The binder covered a strand-rich surface of a bacterial sensory rhodopsin transducer, along with the neighbouring loops and a bit of helix. This surface was largely polar, with acidic side chains interspersed with arginines. The binder was a nanobody, and both chains are numbered sequentially here, not by an antibody scheme. All structures and effects on binding were computed predictions, presumably reasonable but never measured.

Target sequence: MAGKKTWYFPDGELPPPGDGDPQGHESIIILNPNSEEARVEVALYWADKAPDRFNVDVEPERVRCLRTNVTTDMGGFELPREVQYGIRLTSDVGIVAQYGRLDVRQPNMAFYTTPGYHED

Starting nanobody: EVKLVESGGGLVQPGGSLRLSCAASGFTFSNSKMGWYRQTPGKQRDLVADIFSSGGTKYGDSVKGRFTISRDNTKNTVYLQMNSLKPEDTAVYYCARRAFEDGKFVDYWGQGTQVTVSS

Modelled complex:
């Protein structure tokens, strides 16, 4: 079984959309390299309230992108902009996950990705 | 609270057709794999069909080519179109959401709808 079952991205923050294209956003990428479906719980950790949780599925041998500015991708939760939060992914089978953020508040834009932290 | 409500069952002759519906609420339907299962007395529930959030589908061997699962994310509804029905298809049909929550499997089922295929 490829991948890991628990992943953390502790430095989430949905940036403002900006005035152009591309807009500011975040991406949570979930790769399922296995022959079994992945059922993934997403937990959103906040500084001042209990976590929000929802489920997503990823078909065998597929990749899924969650855009944190898209409410239907994010379990019906509308995330506040410019508020730090953390992300935990918990899967019943191994996955490979990545977080990315594009911030367009500066003329040159700021973009990064991270493989975060996985348990094992 | 997760709720799943099946409808569309009934009595039909062999070779006939039925369309089952499942209205879902209490979770983000568009993110969730949904399924149809069926059960006869004294047996465990068998997979009939799954539909992933992407629209990808999976079928049990005995129903391939005869049954079609579909979804409408704007209505939070999953459907099962059953064609060329056989007496062996007689069962209670259940809509299901099978999730992984807090490190464990959690299954949600509707009440079921009876399908009877008989002359």
């Amino acid at each position: 079984m490829a991948g890991k079952k628990t992943w953390y991205f502790p430095d989430g923050e949905l940036p403002p959309p900006g005035d152009g294209d591309p807009q500011g956003h975040e991406s949570i990428i979930i790769l399922n390299p296995n022959s079994e479906e992945a059922r993934v719980e997403v937990a959103l950790y906040w500084a001042d309230k209990a976590p929000d949780r929802f489920n997503v599925d990823v078909e065998p041998e597929r990749v899924r992108c969650l855009r944190t500015n898209v409410t239907t991708d994010m379990g019906g939760f509308e995330l506040p902009r410019e508020v730090q939060y953390g992300i935990r992914l918990t899967s019943d089978v191994g996955i490979v996950a990545q977080y990315g953020r594009l911030d367009v508040r500066q003329p040159n834009m700021a973009f990064y990705t991270t493989p975060g932290y996985h348990e094992d | 609270e997760v709720k799943l409500v099946e409808s569309g069952g009934g009595l039909v002759q062999p070779g006939g057709s039925l369309r089952l519906s499942c209205a879902a609420s209490g979770f983000t339907f568009s993110n969730s794999k949904m399924g149809w299962y069926r059960q006869t007395p004294g047996k465990q529930r068998d997979l009939v069909a799954d539909i992933f959030s992407s629209g990808g589908t999976k079928y049990g061997d005995s129903v391939k080519g005869r049954f079609t699962i579909s979804r409408d994310n704007t209505k939070n509804t999953v459907y099962l179109q059953m064609n060329s029905l056989k007496p062996e298809d007689t069962a209670v049909y259940y809509c299901a959401r099978r999730a992984f929550e807090d490190g464990k499997f959690v299954d949600y089922w509707g009440q079921g709808t009876q399908v009877t295929v008989s002359s």

The first design combined Ser30→His and Asn31→Arg in CDR1, the nanobody's first binding loop, and was a poorer predicted binder than the start. Ser30 had only grazed the target, but Asn31 had rested on target Val56 and hydrogen-bonded to Arg64 and the backbones of Asp57 and Thr72. The variant could not be placed reliably. Losing Asn31 seemed the likelier cause, though the two mutations were not separated.

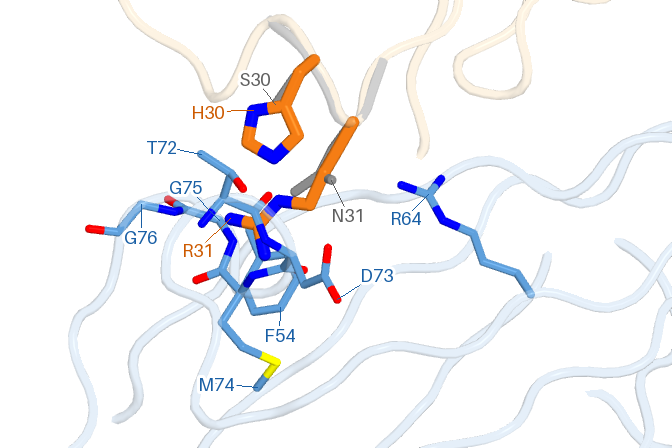
Asn31→Arg and Ser30→His overlaid on the earlier pose, with old side chains gray, new ones orange, and target residues including Arg64, Thr72 and Gly75 blue. These views use one predicted model apiece and draw its polar contacts as dashes; only those that persist from model to model count as bonds in the text.

Asn31→Asp alone was also expected to reduce affinity. Aspartate has nearly the shape of asparagine, but it is charged and its side chain cannot donate a hydrogen bond. No dependable structure emerged, so it was only an inference that the amide was needed for the bond to the backbone of target Thr72.

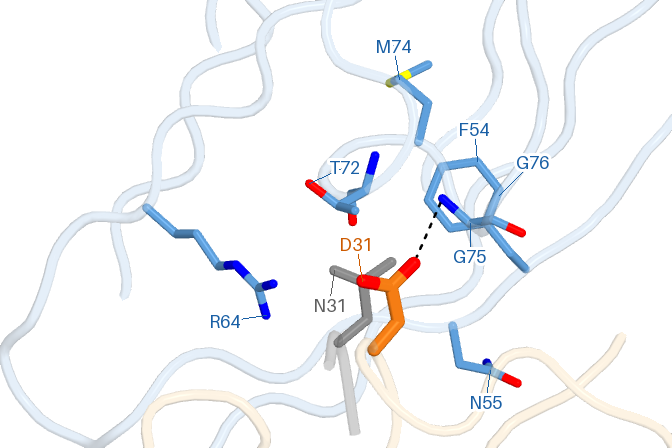
Asn31→Asp beside target Asn55, Arg64, Thr72 and Gly75.

With Lys33→Tyr in CDR1 and Glu101→Arg in CDR3, the modelled interaction got weaker. Lys33 had lain against target Glu37 and Asp57, forming a salt bridge with the former, while Glu101 had scarcely reached target Glu41 and Asn55. The new arrangement was uncertain, but removing a positive charge from between two acids was a plausible cost.

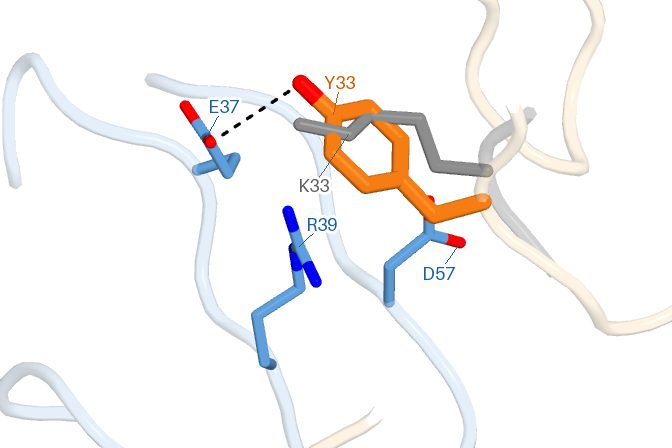
Lys33→Tyr with target Glu37, Arg39 and Asp57.

Pairing Ser54→Asp in CDR2 with Phe100→Asn in CDR3 was predicted to diminish binding. Ser54 had hydrogen-bonded to target Glu59, and Phe100 had covered target Arg39, Thr90, Ser91 and Asp92. The variant had no trustworthy pose. Either mutation could have hurt, one by putting an acid near another acid and the other by giving up a broad packing surface.

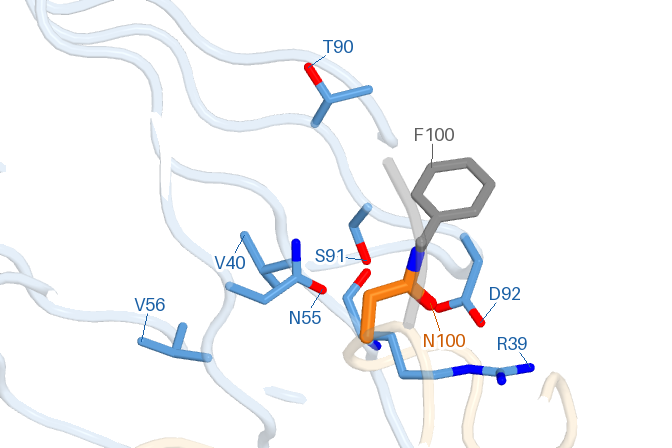
Phe100→Asn superimposed on the earlier pose, near target Arg39, Asn55 and Thr90 to Asp92.

Phe52→Trp in CDR2 left predicted binding about the same. Phenylalanine had leaned on target Glu37 and Glu59, and the larger indole kept both contacts, reached Pro60 and hydrogen-bonded to Glu37. Elsewhere, binder Arg97 gained a salt bridge with target Asp57, while binder Asn31 and Ser53 each lost a hydrogen bond. Gains and losses may have cancelled, and the mutation was not kept.

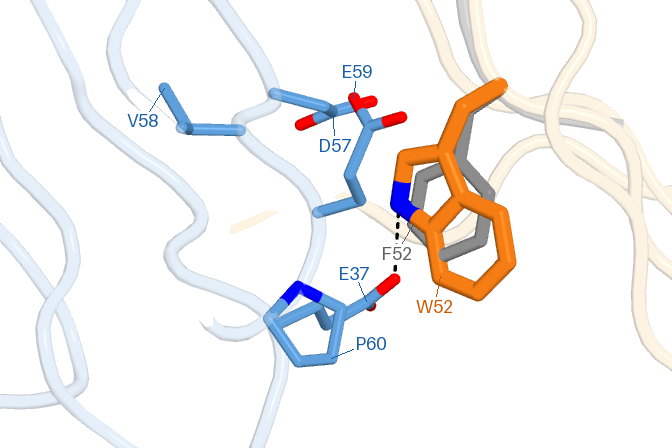
Phe52→Trp against target Glu37, Glu59 and Pro60.

The design carrying only Phe100→His was inferior to the start by the score. Histidine retains a flat ring but is smaller and more polar than phenylalanine. Its placement was unresolved, yet the result suggested that the target patch from Thr90 to Asp92 preferred a nonpolar partner, and that a ring alone was not enough.

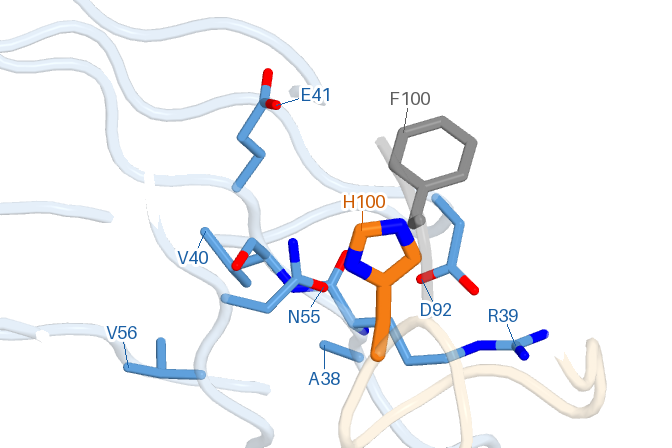
Phe100→His laid onto the earlier pose, with target Arg39, Glu41, Asn55 and Asp92.

Arg98→His in CDR3 made no appreciable difference to expected affinity. Binder Arg98 had sat close to target Arg39, so a mostly neutral histidine might have eased the repulsion between them. No benefit appeared, and the modelled complex was too uncertain to show why. Arginine stayed.

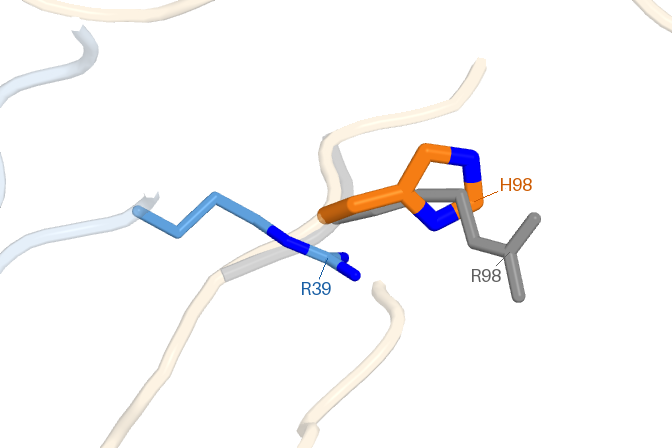
Arg98→His next to target Arg39.

Ser53→Arg in CDR2 gave a poorer predicted binder. The small serine had hydrogen-bonded to both Asp57 and Arg64 of the target, with its backbone also bonding to Asp57. The arginine could not be positioned with confidence, but it was probably too long to reproduce this compact network.

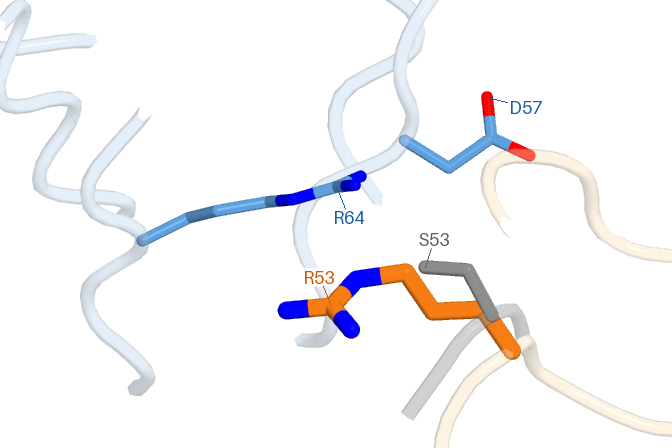
Ser53→Arg with target Asp57 and Arg64.

A design with Gly56→Asn in CDR2 and Glu101→Lys in CDR3 was level with the start by the score. Where glycine had hardly met target Glu59, asparagine packed and hydrogen-bonded there, while Lys101 remained at the fringe near target Glu41. However, binder Ser53 lost its bonds to target Asp57, perhaps offsetting the gain. Neither mutation was carried forward.

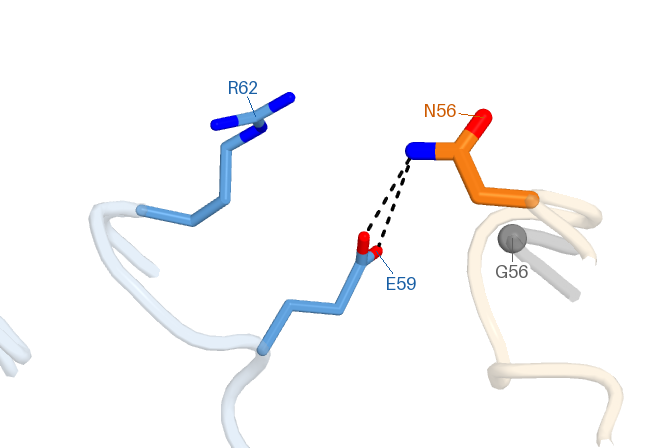
Gly56→Asn near target Glu59 and Arg62.

Together, Phe52→Met and Arg98→Gly were expected to reduce affinity, so the start remained the best design so far. The first removed the ring lying on target Glu37 and Glu59, and the second removed the like charge near target Arg39. Without a reliable pose, poorer packing by methionine and a floppier CDR3 were both possible explanations.

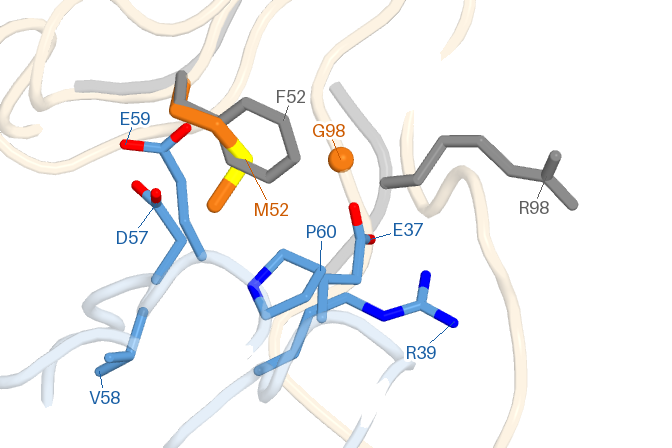
Phe52→Met and Arg98→Gly mapped onto the earlier pose, with target Glu37, Arg39 and Glu59.

Phe105→Leu in CDR3 was predicted to boost binding, and this became the best design so far. Leucine lay against the same target residues as phenylalanine, Arg39 and Asp92. Elsewhere, binder Asp102 lost its backbone hydrogen bond to target Glu41, and binder Lys33 came close to the like charge of Arg39. These contacts did not explain the gain, although the smaller, branched side chain may have fitted more comfortably.

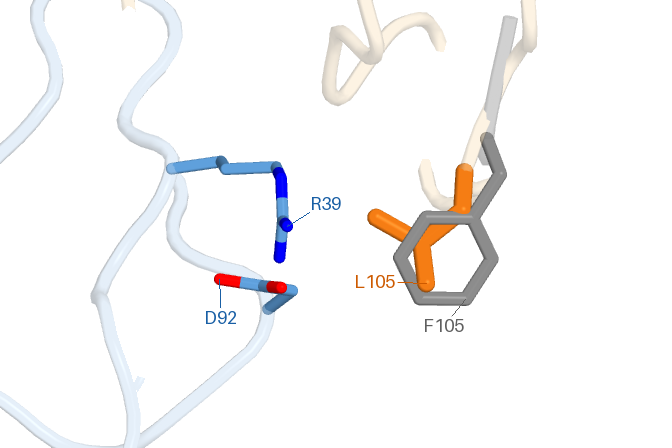
Phe105→Leu against target Arg39 and Asp92.

On that Leu105 background, Asn31→Trp weakened the modelled interaction and was dropped. No convincing placement was found for the variant. A bulky indole would presumably struggle to reproduce the close hydrogen bonding of asparagine around target Arg64 and Thr72. As with arginine and aspartate, the result pointed to a need for a small, neutral amide.

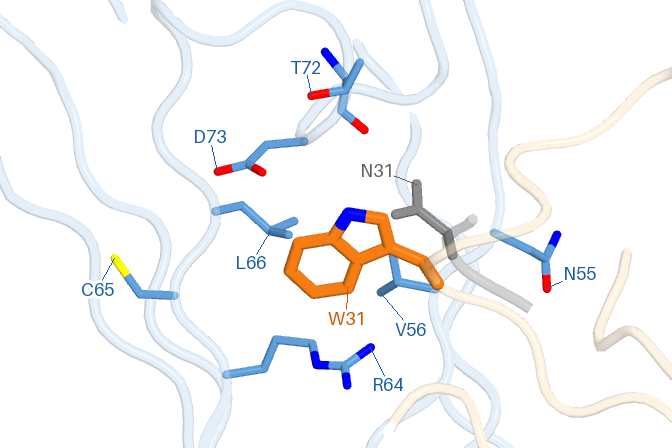
Asn31→Trp among target Val56, Arg64, Leu66 and Thr72.

Thr28→His in CDR1 with Phe100→Leu in CDR3 made a better predicted binder, and both were carried forward. Thr28 had touched target Gly75 and hydrogen-bonded to its backbone, whereas histidine kept the contact and bonded to the backbone of Thr72 instead. Leu100 no longer reached target Arg39 but still covered Thr90 to Asp92 and kept the backbone bond to Asn55. Binder Asn31 traded its bond to target Arg64 for one to the Gly75 backbone, and binder Asp102 regained its bond to Glu41. Neither mutation could be credited alone.

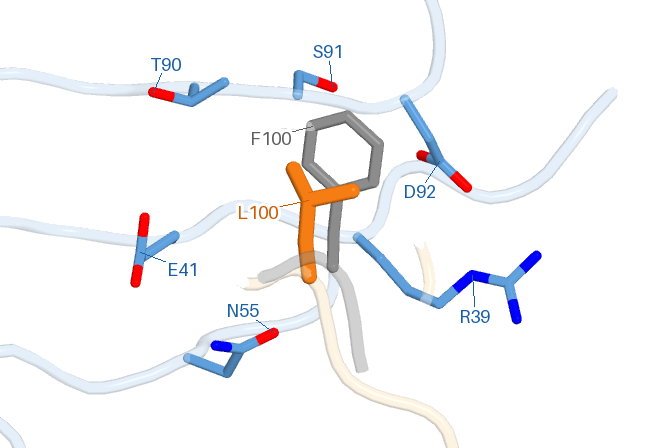
Phe100→Leu with target Arg39, Asn55 and Thr90 to Asp92.

Ser32→Asn in CDR1, together with the reversal Leu100→Phe, was superior by the score and gave the new best design so far. Ser32 had made no consistent contact, and asparagine only brushed target Asn55 and Asp57. The restored ring again reached target Arg39, while the bond from binder Asp102 to Glu41 disappeared. Broader packing or a subtle shaping of CDR1 could have helped, but the pairing left their shares unknown.

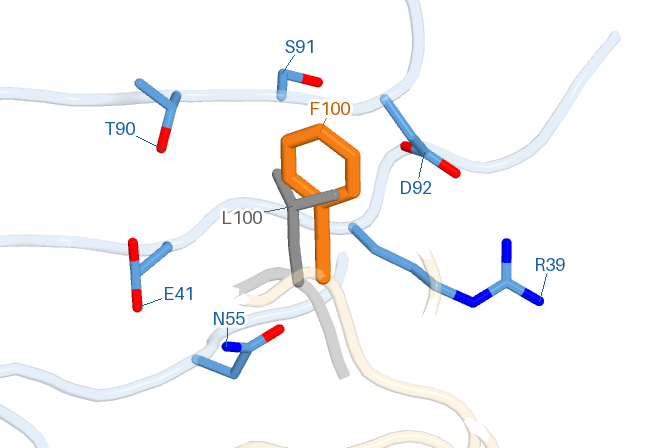
Leu100→Phe beside target Arg39, Glu41, Asn55 and Thr90 to Asp92.

Adding Ser53→Glu in CDR2 and Asp102→Ser in CDR3 was predicted to diminish binding, and neither was retained. Glutamate rested on target Arg64 but lost serine's hydrogen bonds to it and to Asp57, and brought a negative charge near target Glu59. Binder position 102 only skimmed target Glu41 before and after. Despite new hydrogen bonds from CDR1, the disruption at position 53 seemed the likelier cause, in keeping with the arginine result there.

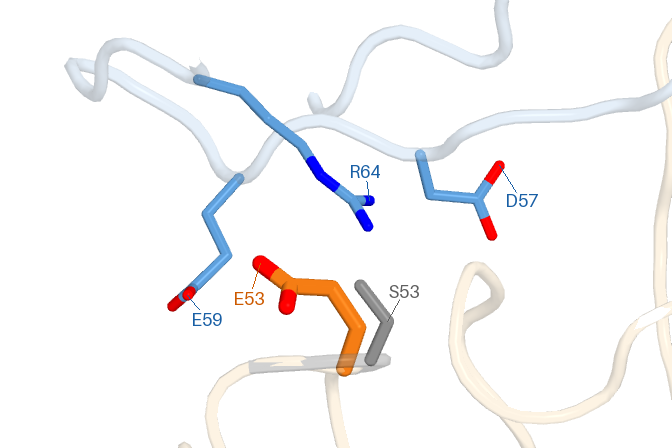
Ser53→Glu with target Asp57, Glu59 and Arg64.

With His28→Leu and Lys33→Asn, both in CDR1, the modelled interaction got far weaker than in the best design so far. Leucine lay on target Thr72 and Gly75, where histidine had covered Gly75 and Gly76. Asn33 still touched target Glu37 and Asp57, but a neutral hydrogen bond replaced the salt bridge to Glu37, and binder Ser53 lost its bonds to Asp57. The missing charge was a reasonable suspect, though the loss of histidine may also have mattered.

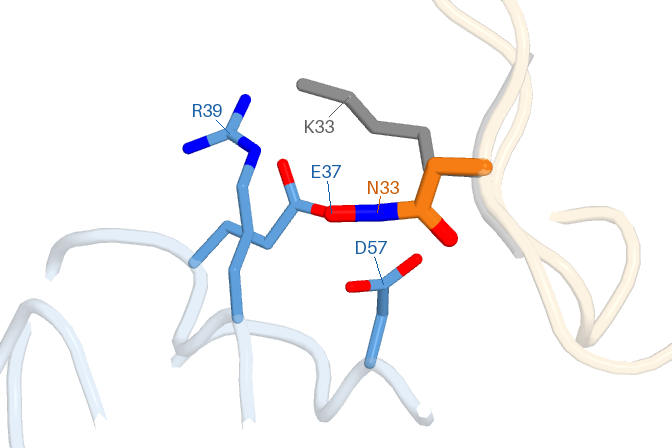
Lys33→Asn near target Glu37, Arg39 and Asp57.

The best design overall carried Thr28→His, Ser32→Asn and Phe105→Leu, with phenylalanine back at position 100. It was a far better predicted binder than the start, and its interface was modelled with moderate confidence.

Final nanobody: EVKLVESGGGLVQPGGSLRLSCAASGFHFSNNKMGWYRQTPGKQRDLVADIFSSGGTKYGDSVKGRFTISRDNTKNTVYLQMNSLKPEDTAVYYCARRAFEDGKLVDYWGQGTQVTVSS

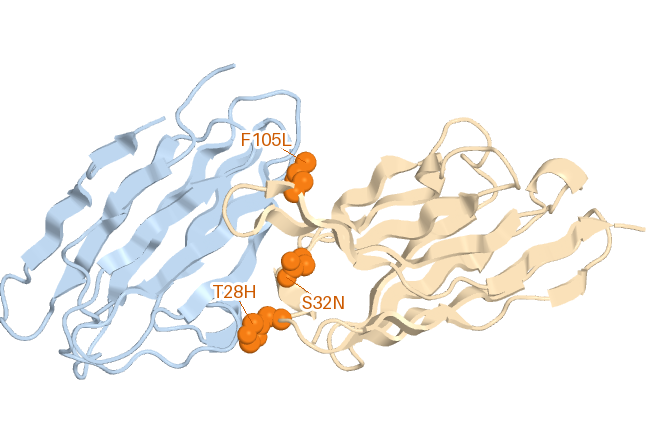
The whole final complex, with the target pale blue, the binder pale orange and the side chains that differ from the start as orange spheres.

The predictions favored a binder that preserved the polar network around target Asp57. That meant a small neutral amide at binder position 31, a small hydroxyl at 53 to bridge target Asp57 and Arg64, and probably a positive charge at 33 to pair with target Glu37, although Lys33 was never changed alone.

Around that centre, they favored nonpolar side chains lying across the target's polar residues. Either phenylalanine or tryptophan served at binder position 52, over target Glu37 and Glu59. Position 100 suited a hydrophobic group over target Thr90 to Asp92, with phenylalanine also reaching Arg39, and leucine was preferred to phenylalanine at 105. Binder His28 and Asn32 belonged to the favored combination, but neither was tested in isolation.

The changes to avoid, by these predictions, were charge or bulk at binder position 31, long charged side chains at 53, polar ones at 100, and probably loss of the lysine at 33. Extra hydrogen bonds at the rim brought no predicted gain when bonds between binder Ser53 and target Asp57 were lost along the way.